# Designing a binder for a PilZ domain: reading an interface one replacement at a time

The target is a PilZ domain-containing protein from Pseudomonadota.

Target sequence: MPAAKVASYVRRQPRWECDVEVVVEDDCGRELMGRVANMSDGGFMAECEEKVRLGSIVEVRVPGRGRLRAEVRWVLGWRFGAMILSETPEG

Starting binder sequence: SPFVYDAYTLNAFERSLELAENGGEKELSEENPLELLPDGVTMRFYAKKGLFVAERKGEREEMTFSEFMEKYKDEIVDFAENY

Predicted structure:
């Protein structure tokens, strides 16, 4: 990454890289295979086997962890970024 | 502890825009655009006939890739930093 680009771009919230297989339930009730690539306290980026709809509410089920309810904020092909609305721990 | 920055998301945006510049409509098309929802307003970006198109509230703006990057890159990156 160019030094000027690094100096001019500051991430608003820290993010963790991850590689977590998930089930994405879209706003039509489809259960889709997906993968969360990174997360922050307020959002995440994921890939999904089907395109999700901009502005829709999805539920991401993380095996062994719980569920994230999120609003899709951007879409680029099979990738999307979402704002976490709530989190329900497993169990 | 994992990294505290999101090079993956930023690189994916930049790579997709660069691929669209080199591949035209195949990499980023009107049917498969980059879509953002800043402040509840849908923005769509794609390549068409050798130009980049920005759409907002049904209005279209056509420009070169360089013009697109100068005008919209910082807005897109700033938006993506939250997700």
């Amino acid at each position: 990454m160019p030094a000027a680009k690094v100096a001019s771009y500051v991430r608003r919230q820290p993010r963790w890289e991850c590689d977590v297989e998930v089930v994405v339930e879209d706003d039509c009730g489809r259960e889709l295979m997906g993968r969360v690539a990174n997360m922050s306290d307020g959002g995440f980026m994921a890939e999904c086997e089907e395109k999700v709809r901009l502005g829709s509410i999805v539920e991401v089920r993380v095996p062994g962890r719980g569920r994230l309810r999120a609003e899709v904020r951007w879409v680029l092909g099979w990738r999307f970024g979402a704002m976490i609305l709530s989190e329900t721990p497993e169990g | 502890s994992p990294f505290v920055y999101d090079a993956y998301t930023l690189n994916a945006f930049e790579r997709s825009l660069e691929l669209a510049e080199n591949g035209g409509e195949k990499e980023l098309s009107e049917e498969n655009p980059l879509e953002l929802l800043p402040d509840g307003v849908t923005m769509r970006f794609y390549a068409k006939k050798g130009l980049f198109v920005a759409e907002r509230k049904g209005e279209r703006e056509e420009m070169t890739f360089s013009e697109f990057m100068e005008k919209y890159k910082d807005e897109i990156v700033d938006f993506a930093e939250n997700y």

Every structure and every outcome below comes from computation, not from a laboratory measurement, so whether any of these designs really binds is unknown.

## The two helices

Step one is F to I at position 79, in the binder's last helix. F79 rests against the target's R73 and W74. Were the binder to carry this replacement, how would it fare against the target relative to the starting design?

Result: Likely worse, by the model's estimate. I79 still reaches W74 but no longer R73, and contacts to the target's M45, K51 and R12 disappear elsewhere. A plausible reason is that isoleucine is smaller than phenylalanine and lacks its aromatic ring. The starting design remains the best design so far.

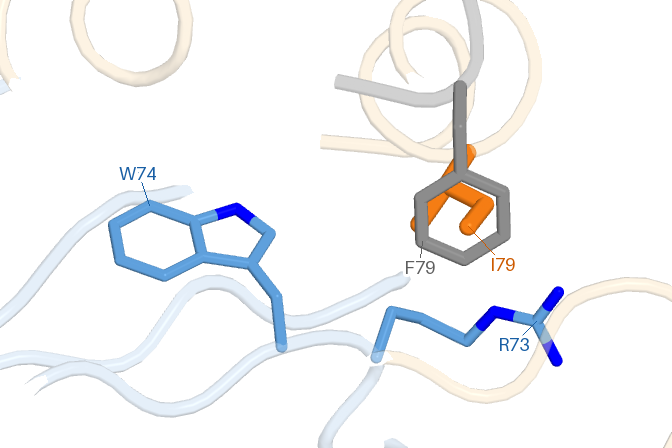
Close-up of F79I, with the old side chain in gray, the new one in orange and the target's R73 and W74 in blue. Each close-up shows one of several predicted models, with close polar atoms joined by dashes; the discussion ignores those that don't recur across predictions.

Step two turns to the binder's first helix, with F to R at position 13. F13 makes only slight contact with the target's L76. Is this replacement likely to be harmful to binding?

Result: Yes, it is predicted to be harmful. R13 finds no lasting contact, the binder settles differently on the target, and the contacts of Y8 with M45 and N32 with K51 are lost. Putting a charge where a greasy ring sat probably costs more than F13's slight contact suggests. The replacement is dropped.

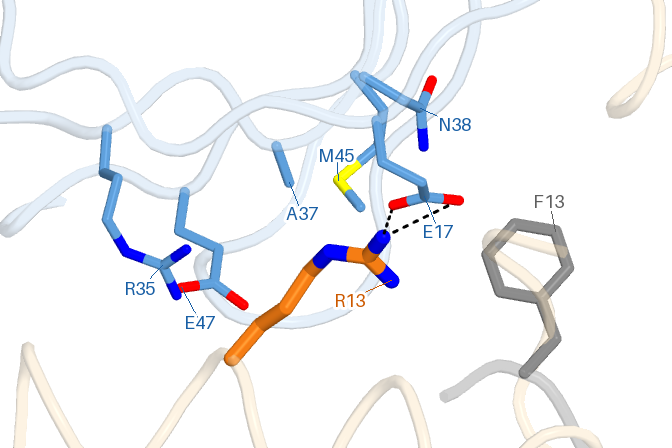
Close-up of F13R, the old binder laid onto the new pose, with the target's E17, R35, A37, N38, M45 and E47.

## The first strand and the last helix

Step three makes two replacements: P to V at position 33, in the loop leading into the first strand, and E to L at position 81, near the end of the last helix. P33 lightly touches the target's K51, V75 and L76, while E81 lies against its R12. Does the pair strengthen how the binder holds onto the target?

Result: No, binding is predicted to get much weaker. The model can't place either new side chain reliably, so there are no new contacts to read. Losing a negative charge beside R12 may hurt, but this step can't say which replacement does the damage. Neither is kept.

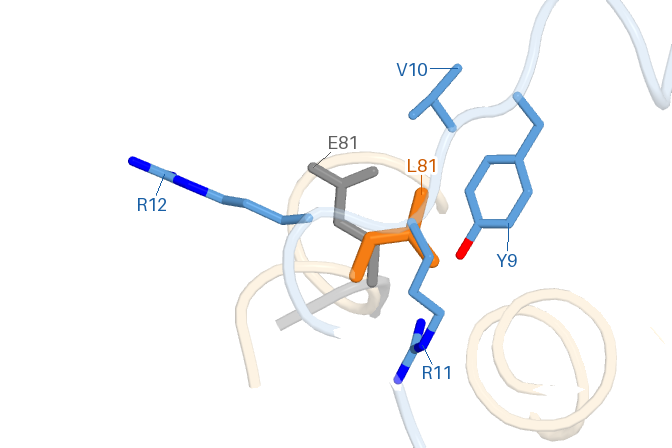
Close-up of E81L, the variant laid onto the earlier design's pose, with the target's Y9, V10, R11 and R12.

Step four also makes two: L to F at position 36, in the first strand, and F to L at position 79, in the last helix. L36 sits against the target's W74, and F79 against R73 and W74. If the binder carried both, would its binding to the target get stronger?

Result: Yes, the model expects stronger binding. F36 and L79 both rest on W74, and the binder shifts. Its N-terminal region gains contacts: Y5 with W16, N11 with R15, and a backbone-to-backbone hydrogen bond between D6 and R15. Y8, N32 and L37 each give up a contact. An aromatic ring at 36 may suit the tryptophan, but the two changes came together and neither can claim the credit. Both are carried forward.

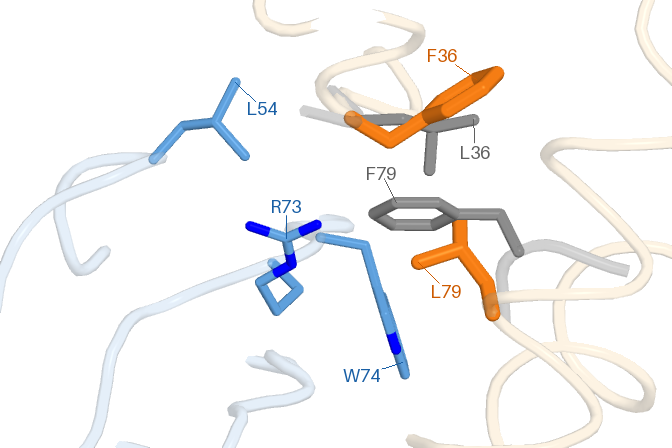
Close-up of L36F and F79L, with the target's L54, R73 and W74.

Step five stays in the last helix, with A to F at position 80. A80 has only marginal contact with the target's R12 and R15. How would this replacement change the interaction with the target?

Result: It would weaken it, according to the prediction. F80 does reach W74, and T9 joins it there, but the contacts that Y5, D6 and N11 made with W16 and R15 all vanish as the binder moves. The likely problem is size: a bulky ring replaces a very small side chain. The best design so far is unchanged.

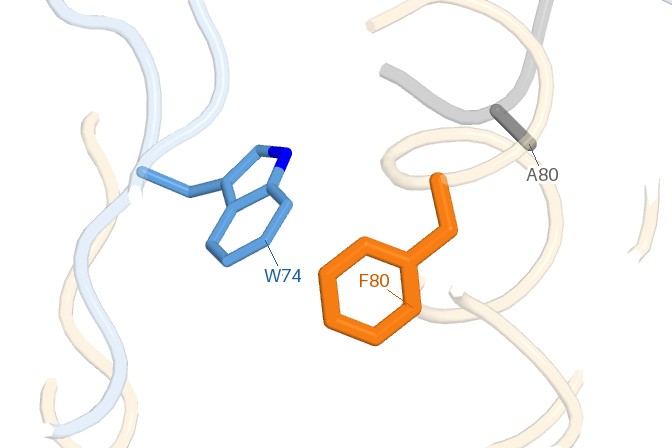
Close-up of A80F, with the target's W74.

## From the N-terminal loop to the strands

Step six combines P to E at position 2, in the N-terminal loop, with F to L at position 36, in the first strand. P2 grazes the target's E17 and C18; F36 rests on W74. Were the binder to carry both, how would it fare relative to the best design so far?

Result: Likely far worse, in the model's view. E2 has no lasting contact, and L36 only skims L54, R73 and W74. Y5 and D6 lose their contacts with W16 and R15, and V77 leaves V10. Leucine offers W74 no aromatic ring, which may matter, though the change at position 2 could share the blame. Both are discarded.

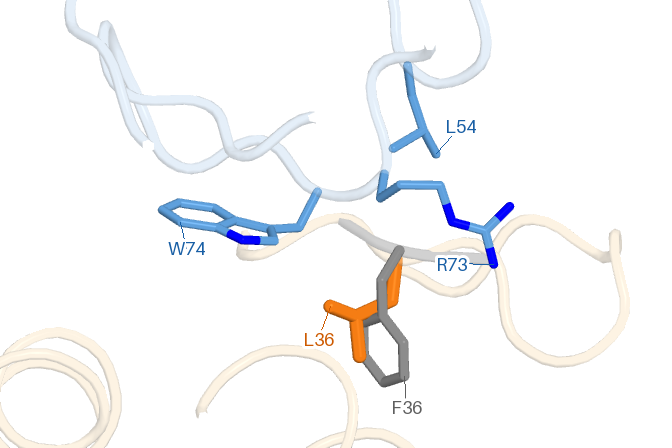
Close-up of F36L, with the target's L54, R73 and W74.

Step seven is R to E at position 56, in the third strand. R56 has no lasting contact with the target. Is this replacement likely to be harmful to binding?

Result: Yes, the prediction is a large loss. E56 touches nothing on the target either, yet the binder moves and the contacts of Y5, D6 and N11 with W16 and R15 are gone. The replacement reverses a charge, but the contacts don't explain why that matters so much here. R56 stays.

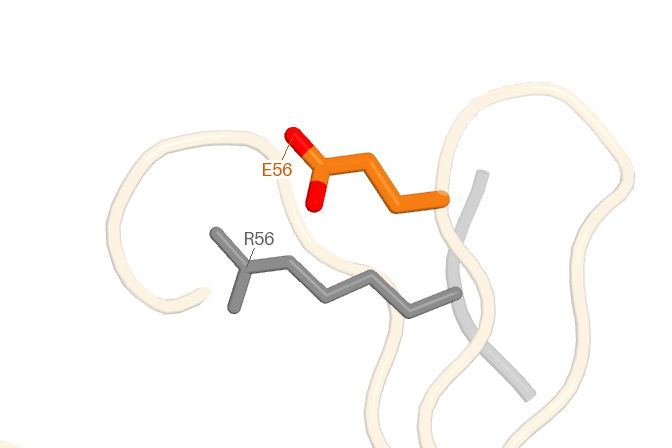
Close-up of R56E, the old binder laid onto the new pose, with no target residue close enough to be drawn.

Step eight tries P to V at position 33 by itself. In the best design so far, P33 lightly touches the target's V75, L76 and G77. Does this replacement strengthen how the binder holds onto the target?

Result: No, binding is again predicted to be much weaker. V33 can't be placed with confidence, so the contacts offer no explanation. Proline is more rigid than valine, and losing that stiffness in a loop may be the cost. This time nothing else changed, so the predicted loss belongs to position 33. P33 stays.

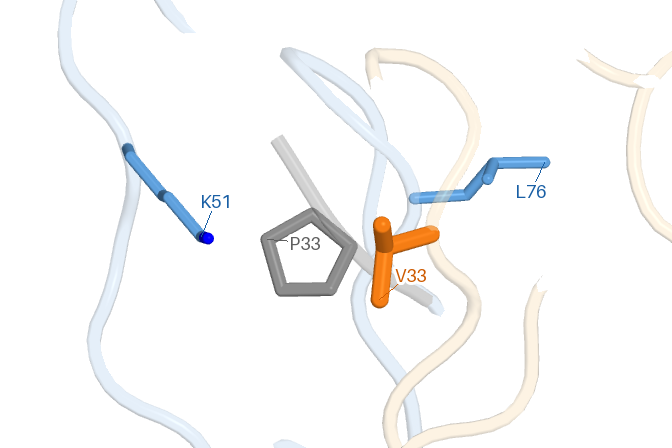
Close-up of P33V, with the target's K51 and L76.

## The last helix and the C-terminal end

Step nine is L to N at position 79, in the last helix, where L79 sits against the target's W74. If the binder carried it, would its binding to the target get stronger?

Result: No, it is expected to weaken considerably. N79 makes no lasting contact. The binder shifts, and although Y8 now meets R11 and R15 and V77 meets Y9, the contacts of Y5 and D6 are lost, as is the salt bridge between E14 and the target's R12. A polar side chain is probably a poor partner for the face of a tryptophan. L79 is retained.

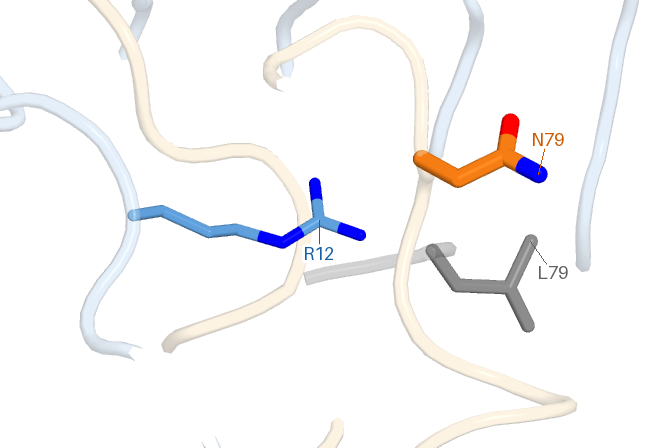
Close-up of L79N, the old binder laid onto the new pose, with the target's R12.

Step ten pairs L to R at position 37, just after the first strand, with Y to I at position 83, the binder's last residue. L37 rests on the target's L54. Y83 lies against R73, A82 and M83, and its backbone hydrogen-bonds to R15. How would these replacements change the interaction with the target?

Result: They would weaken it greatly, the model predicts. Neither new residue can be placed reliably. A charged side chain is an unlikely match for L54, and isoleucine lacks the ring of Y83, but the two effects can't be separated. The best design so far stands.

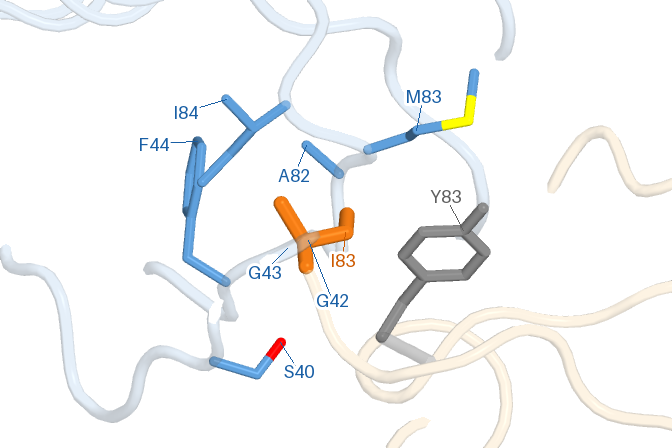
Close-up of Y83I, the variant laid onto the earlier design's pose, with the target's S40, G42, G43, F44, A82, M83 and I84.

Step eleven returns to position 80, now with A to D. A80 is still only marginally in contact with the target's R12 and R15, both positively charged. Were the binder to carry this replacement, how would it fare relative to the best design so far?

Result: Likely worse, by prediction. D80 gains a hydrogen bond from its backbone to R15, but no salt bridge appears, and the contacts of Y5, D6 and N11 are lost as the binder moves. Aspartate, like the phenylalanine tried earlier, is larger than alanine, so this spot may simply favor a small side chain. A80 stays.

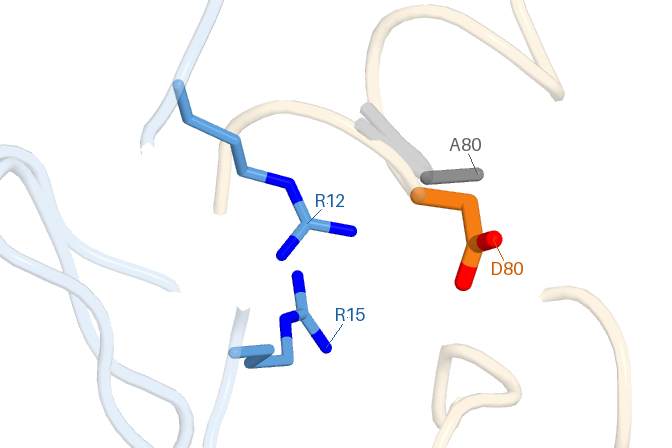
Close-up of A80D, the old binder laid onto the new pose, with the target's R12 and R15.

## The N-terminal loop and the central strand

Step twelve is F to E at position 3, in the N-terminal loop. F3 nestles against the target's W16, C18 and V20. Is this replacement likely to be harmful to binding?

Result: Yes, likely harmful, the model suggests. E3 only grazes S8, and the neighboring contacts of Y5, D6 and N11 go as well. Swapping a greasy ring for a charge probably forfeits the hydrophobic contact with W16 and V20. F3 is kept.

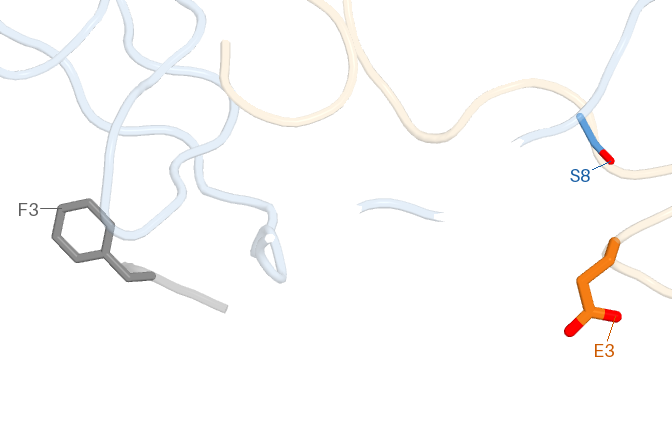
Close-up of F3E, the old binder laid onto the new pose, with the target's S8.

Step thirteen is F to I at position 36, in the first strand, where F36 rests on the target's W74. Does this replacement strengthen how the binder holds onto the target?

Result: No, binding is predicted to become much weaker. I36 still meets W74 and V77 gains Y9, but Y5, D6 and N11 lose their contacts. With only this residue changed, the loss belongs to position 36. Touching W74 is evidently not enough for the model; the missing aromatic ring is a reasonable suspect. F36 remains.

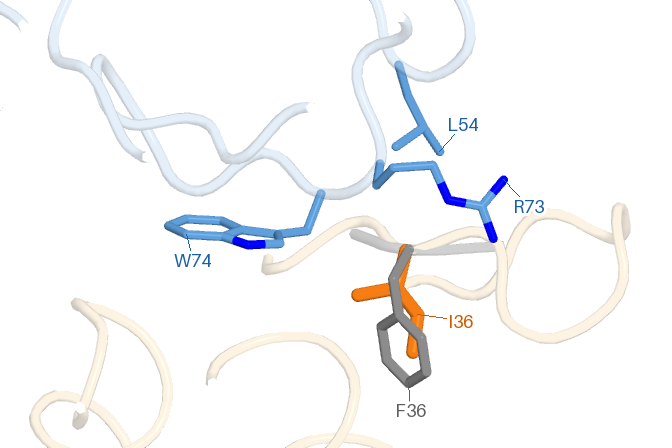
Close-up of F36I, with the target's L54, R73 and W74.

## Where the loop and the last helix meet the target's arginines

Step fourteen joins N to E at position 11, just before the first helix, with E to Y at position 81, in the last helix. N11 lies against the target's R15, and E81 against V10. If the binder carried both, would its binding get stronger?

Result: No, it would weaken instead, on the model's reckoning. E11 finds no lasting contact, while Y81 moves to S8 and Y9. D6 gains a salt bridge with R15 but loses its backbone hydrogen bond there, and A12 loses M45. Giving up a negative charge at 81, near several arginines, may contribute, but the pair can't be untangled. Neither is adopted.

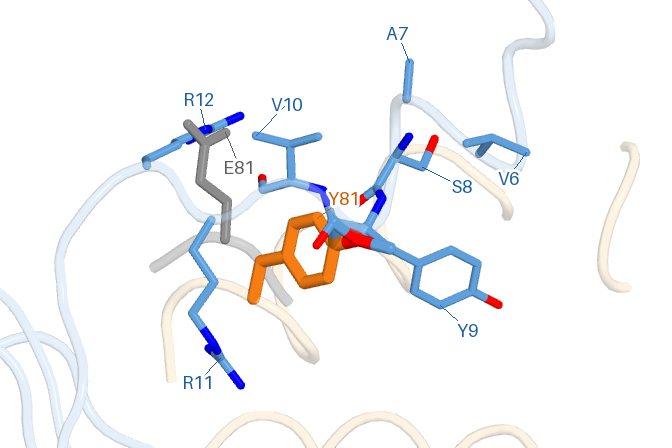
Close-up of E81Y, with the target's V6, A7, S8, Y9, V10, R11 and R12.

Step fifteen joins D to I at position 6, in the N-terminal loop, with N to E at position 82, at the end of the last helix. D6 shares a backbone-to-backbone hydrogen bond with the target's R15; N82 lightly touches Q13, R15, S40, G42 and G43. How would these replacements change the interaction with the target?

Result: They would weaken it greatly, as predicted. E82 forms a salt bridge with R12 and a backbone hydrogen bond to R15, but I6 has no lasting contact and E14 loses its own salt bridge with R12. The new charge pair may merely stand in for the old one. Both replacements are left behind.

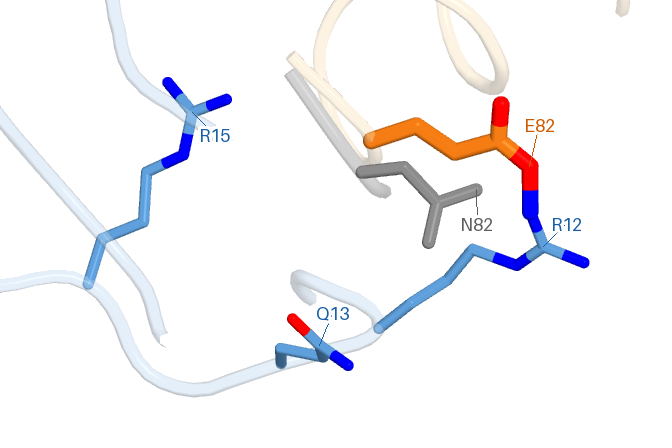
Close-up of N82E, with the target's R12, Q13 and R15.

Step sixteen is V to R at position 4, in the N-terminal loop. V4 shares a backbone-to-backbone hydrogen bond with the target's E17. Were the binder to carry this replacement, how would it fare relative to the best design so far?

Result: Likely far worse, the model estimates. R4 has no lasting contact, despite the opposite charge of E17, and Y5, D6 and N11 lose theirs. The larger, charged side chain may be hard to fit without disturbing the loop. V4 stays.

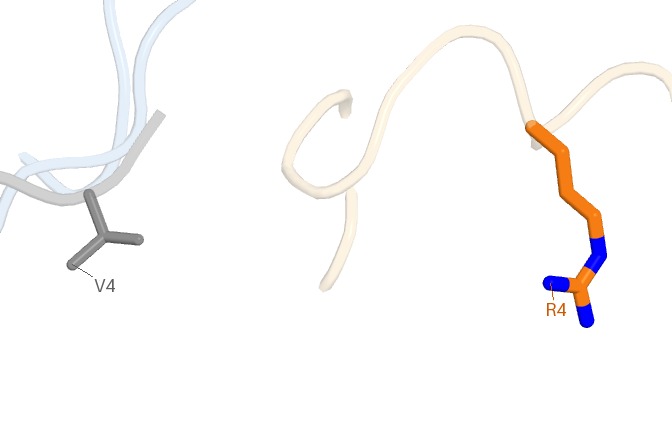
Close-up of V4R, the old binder laid onto the new pose, with no target residue close enough to be drawn.

## The first helix and its surroundings

Step seventeen is A to N at position 12, at the start of the first helix. A12 sits against the target's M45. Is this replacement likely to be harmful to binding?

Result: No, it is predicted to be beneficial. N12 keeps the contact with M45. Farther along, E21 now meets P2 and hydrogen-bonds to the backbone of A3, and S66 pairs backbone to backbone with M1, while N11 lets go of R15. These gains lie away from position 12, so the contacts don't show how asparagine brings them about. The replacement is carried forward.

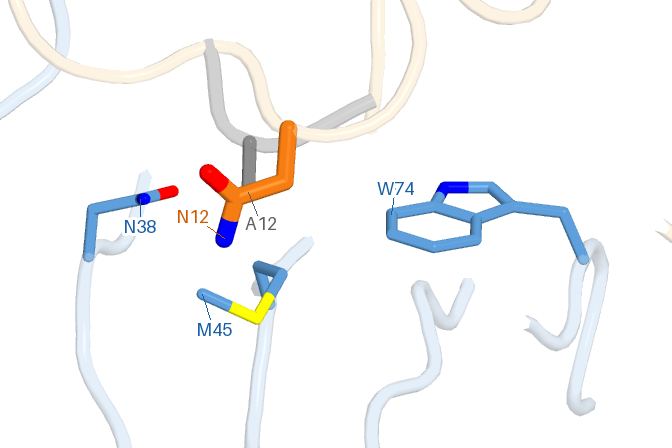
Close-up of A12N, with the target's N38, M45 and W74.

Step eighteen joins L to F at position 17, in the first helix, with N to D at position 82, at the end of the last. L17 slightly touches the target's A3, and N82 slightly touches R15, S40 and G43. Does the pair strengthen how the binder holds onto the target?

Result: No, binding is predicted to get much weaker. D82 forms a salt bridge with R12, but E14 loses its own with the same arginine, and E21 loses its hydrogen bond to A3. F17 has no lasting contact. Once more a new charge pair may only replace an old one, and the two changes can't be judged separately. Neither is kept.

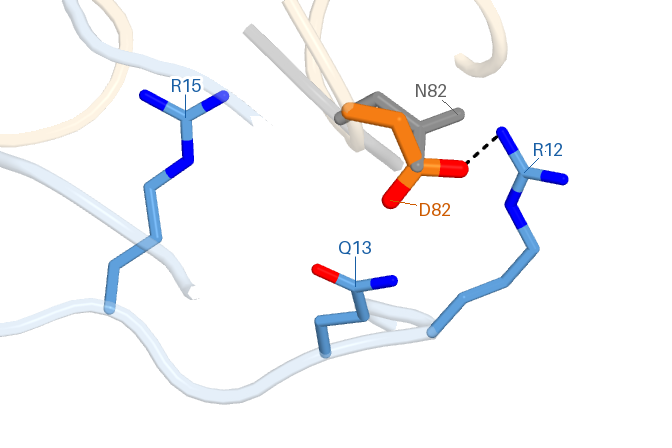
Close-up of N82D, with the target's R12, Q13 and R15.

## The whole interface

The best design overall is the one from step seventeen, carrying F36, L79 and N12. It is predicted to be far better than the starting design.

Final binder sequence: SPFVYDAYTLNNFERSLELAENGGEKELSEENPLEFLPDGVTMRFYAKKGLFVAERKGEREEMTFSEFMEKYKDEIVDLAENY

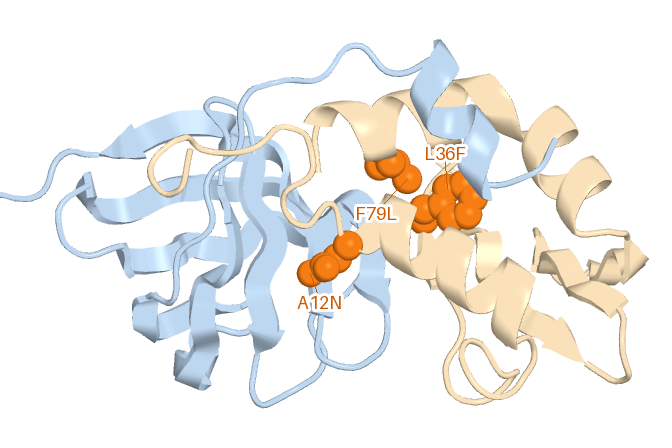
The whole final complex, with the target in pale blue, the binder in pale orange and the side chains that differ from the start as orange spheres.

What does this target want from a binder? The predictions favor a greasy center around the target's W74, where the final design places F13, F36 and L79. Position 36 calls for an aromatic side chain: isoleucine alone is predicted to be far worse, and leucine fares badly in company with another change. Position 79 wants a sizeable hydrophobic residue. Leucine does well alongside F36, while asparagine does not. Position 13 should stay hydrophobic, at least to the extent of avoiding arginine.

Around that center, the N-terminal loop seems to need F3 and V4 as they are, since a charged replacement at either is predicted to hurt. P33 should be kept, and position 80 should stay small. Asparagine at 12 is favored over alanine, for reasons the contacts leave open.

The target's edge is rich in positive charge, and the final model meets it with acids: E14 on R12, E81 on R11, E35 on K51, and E75 and D78 on R73. Keeping E81 looks prudent, though both of its replacements came with other changes. Adding more acid is not a dependable gain. D80 is predicted to hurt, and acids at 82 appeared only in weaker pairs. Nor is a residue free to change because it touches nothing, as R56 shows.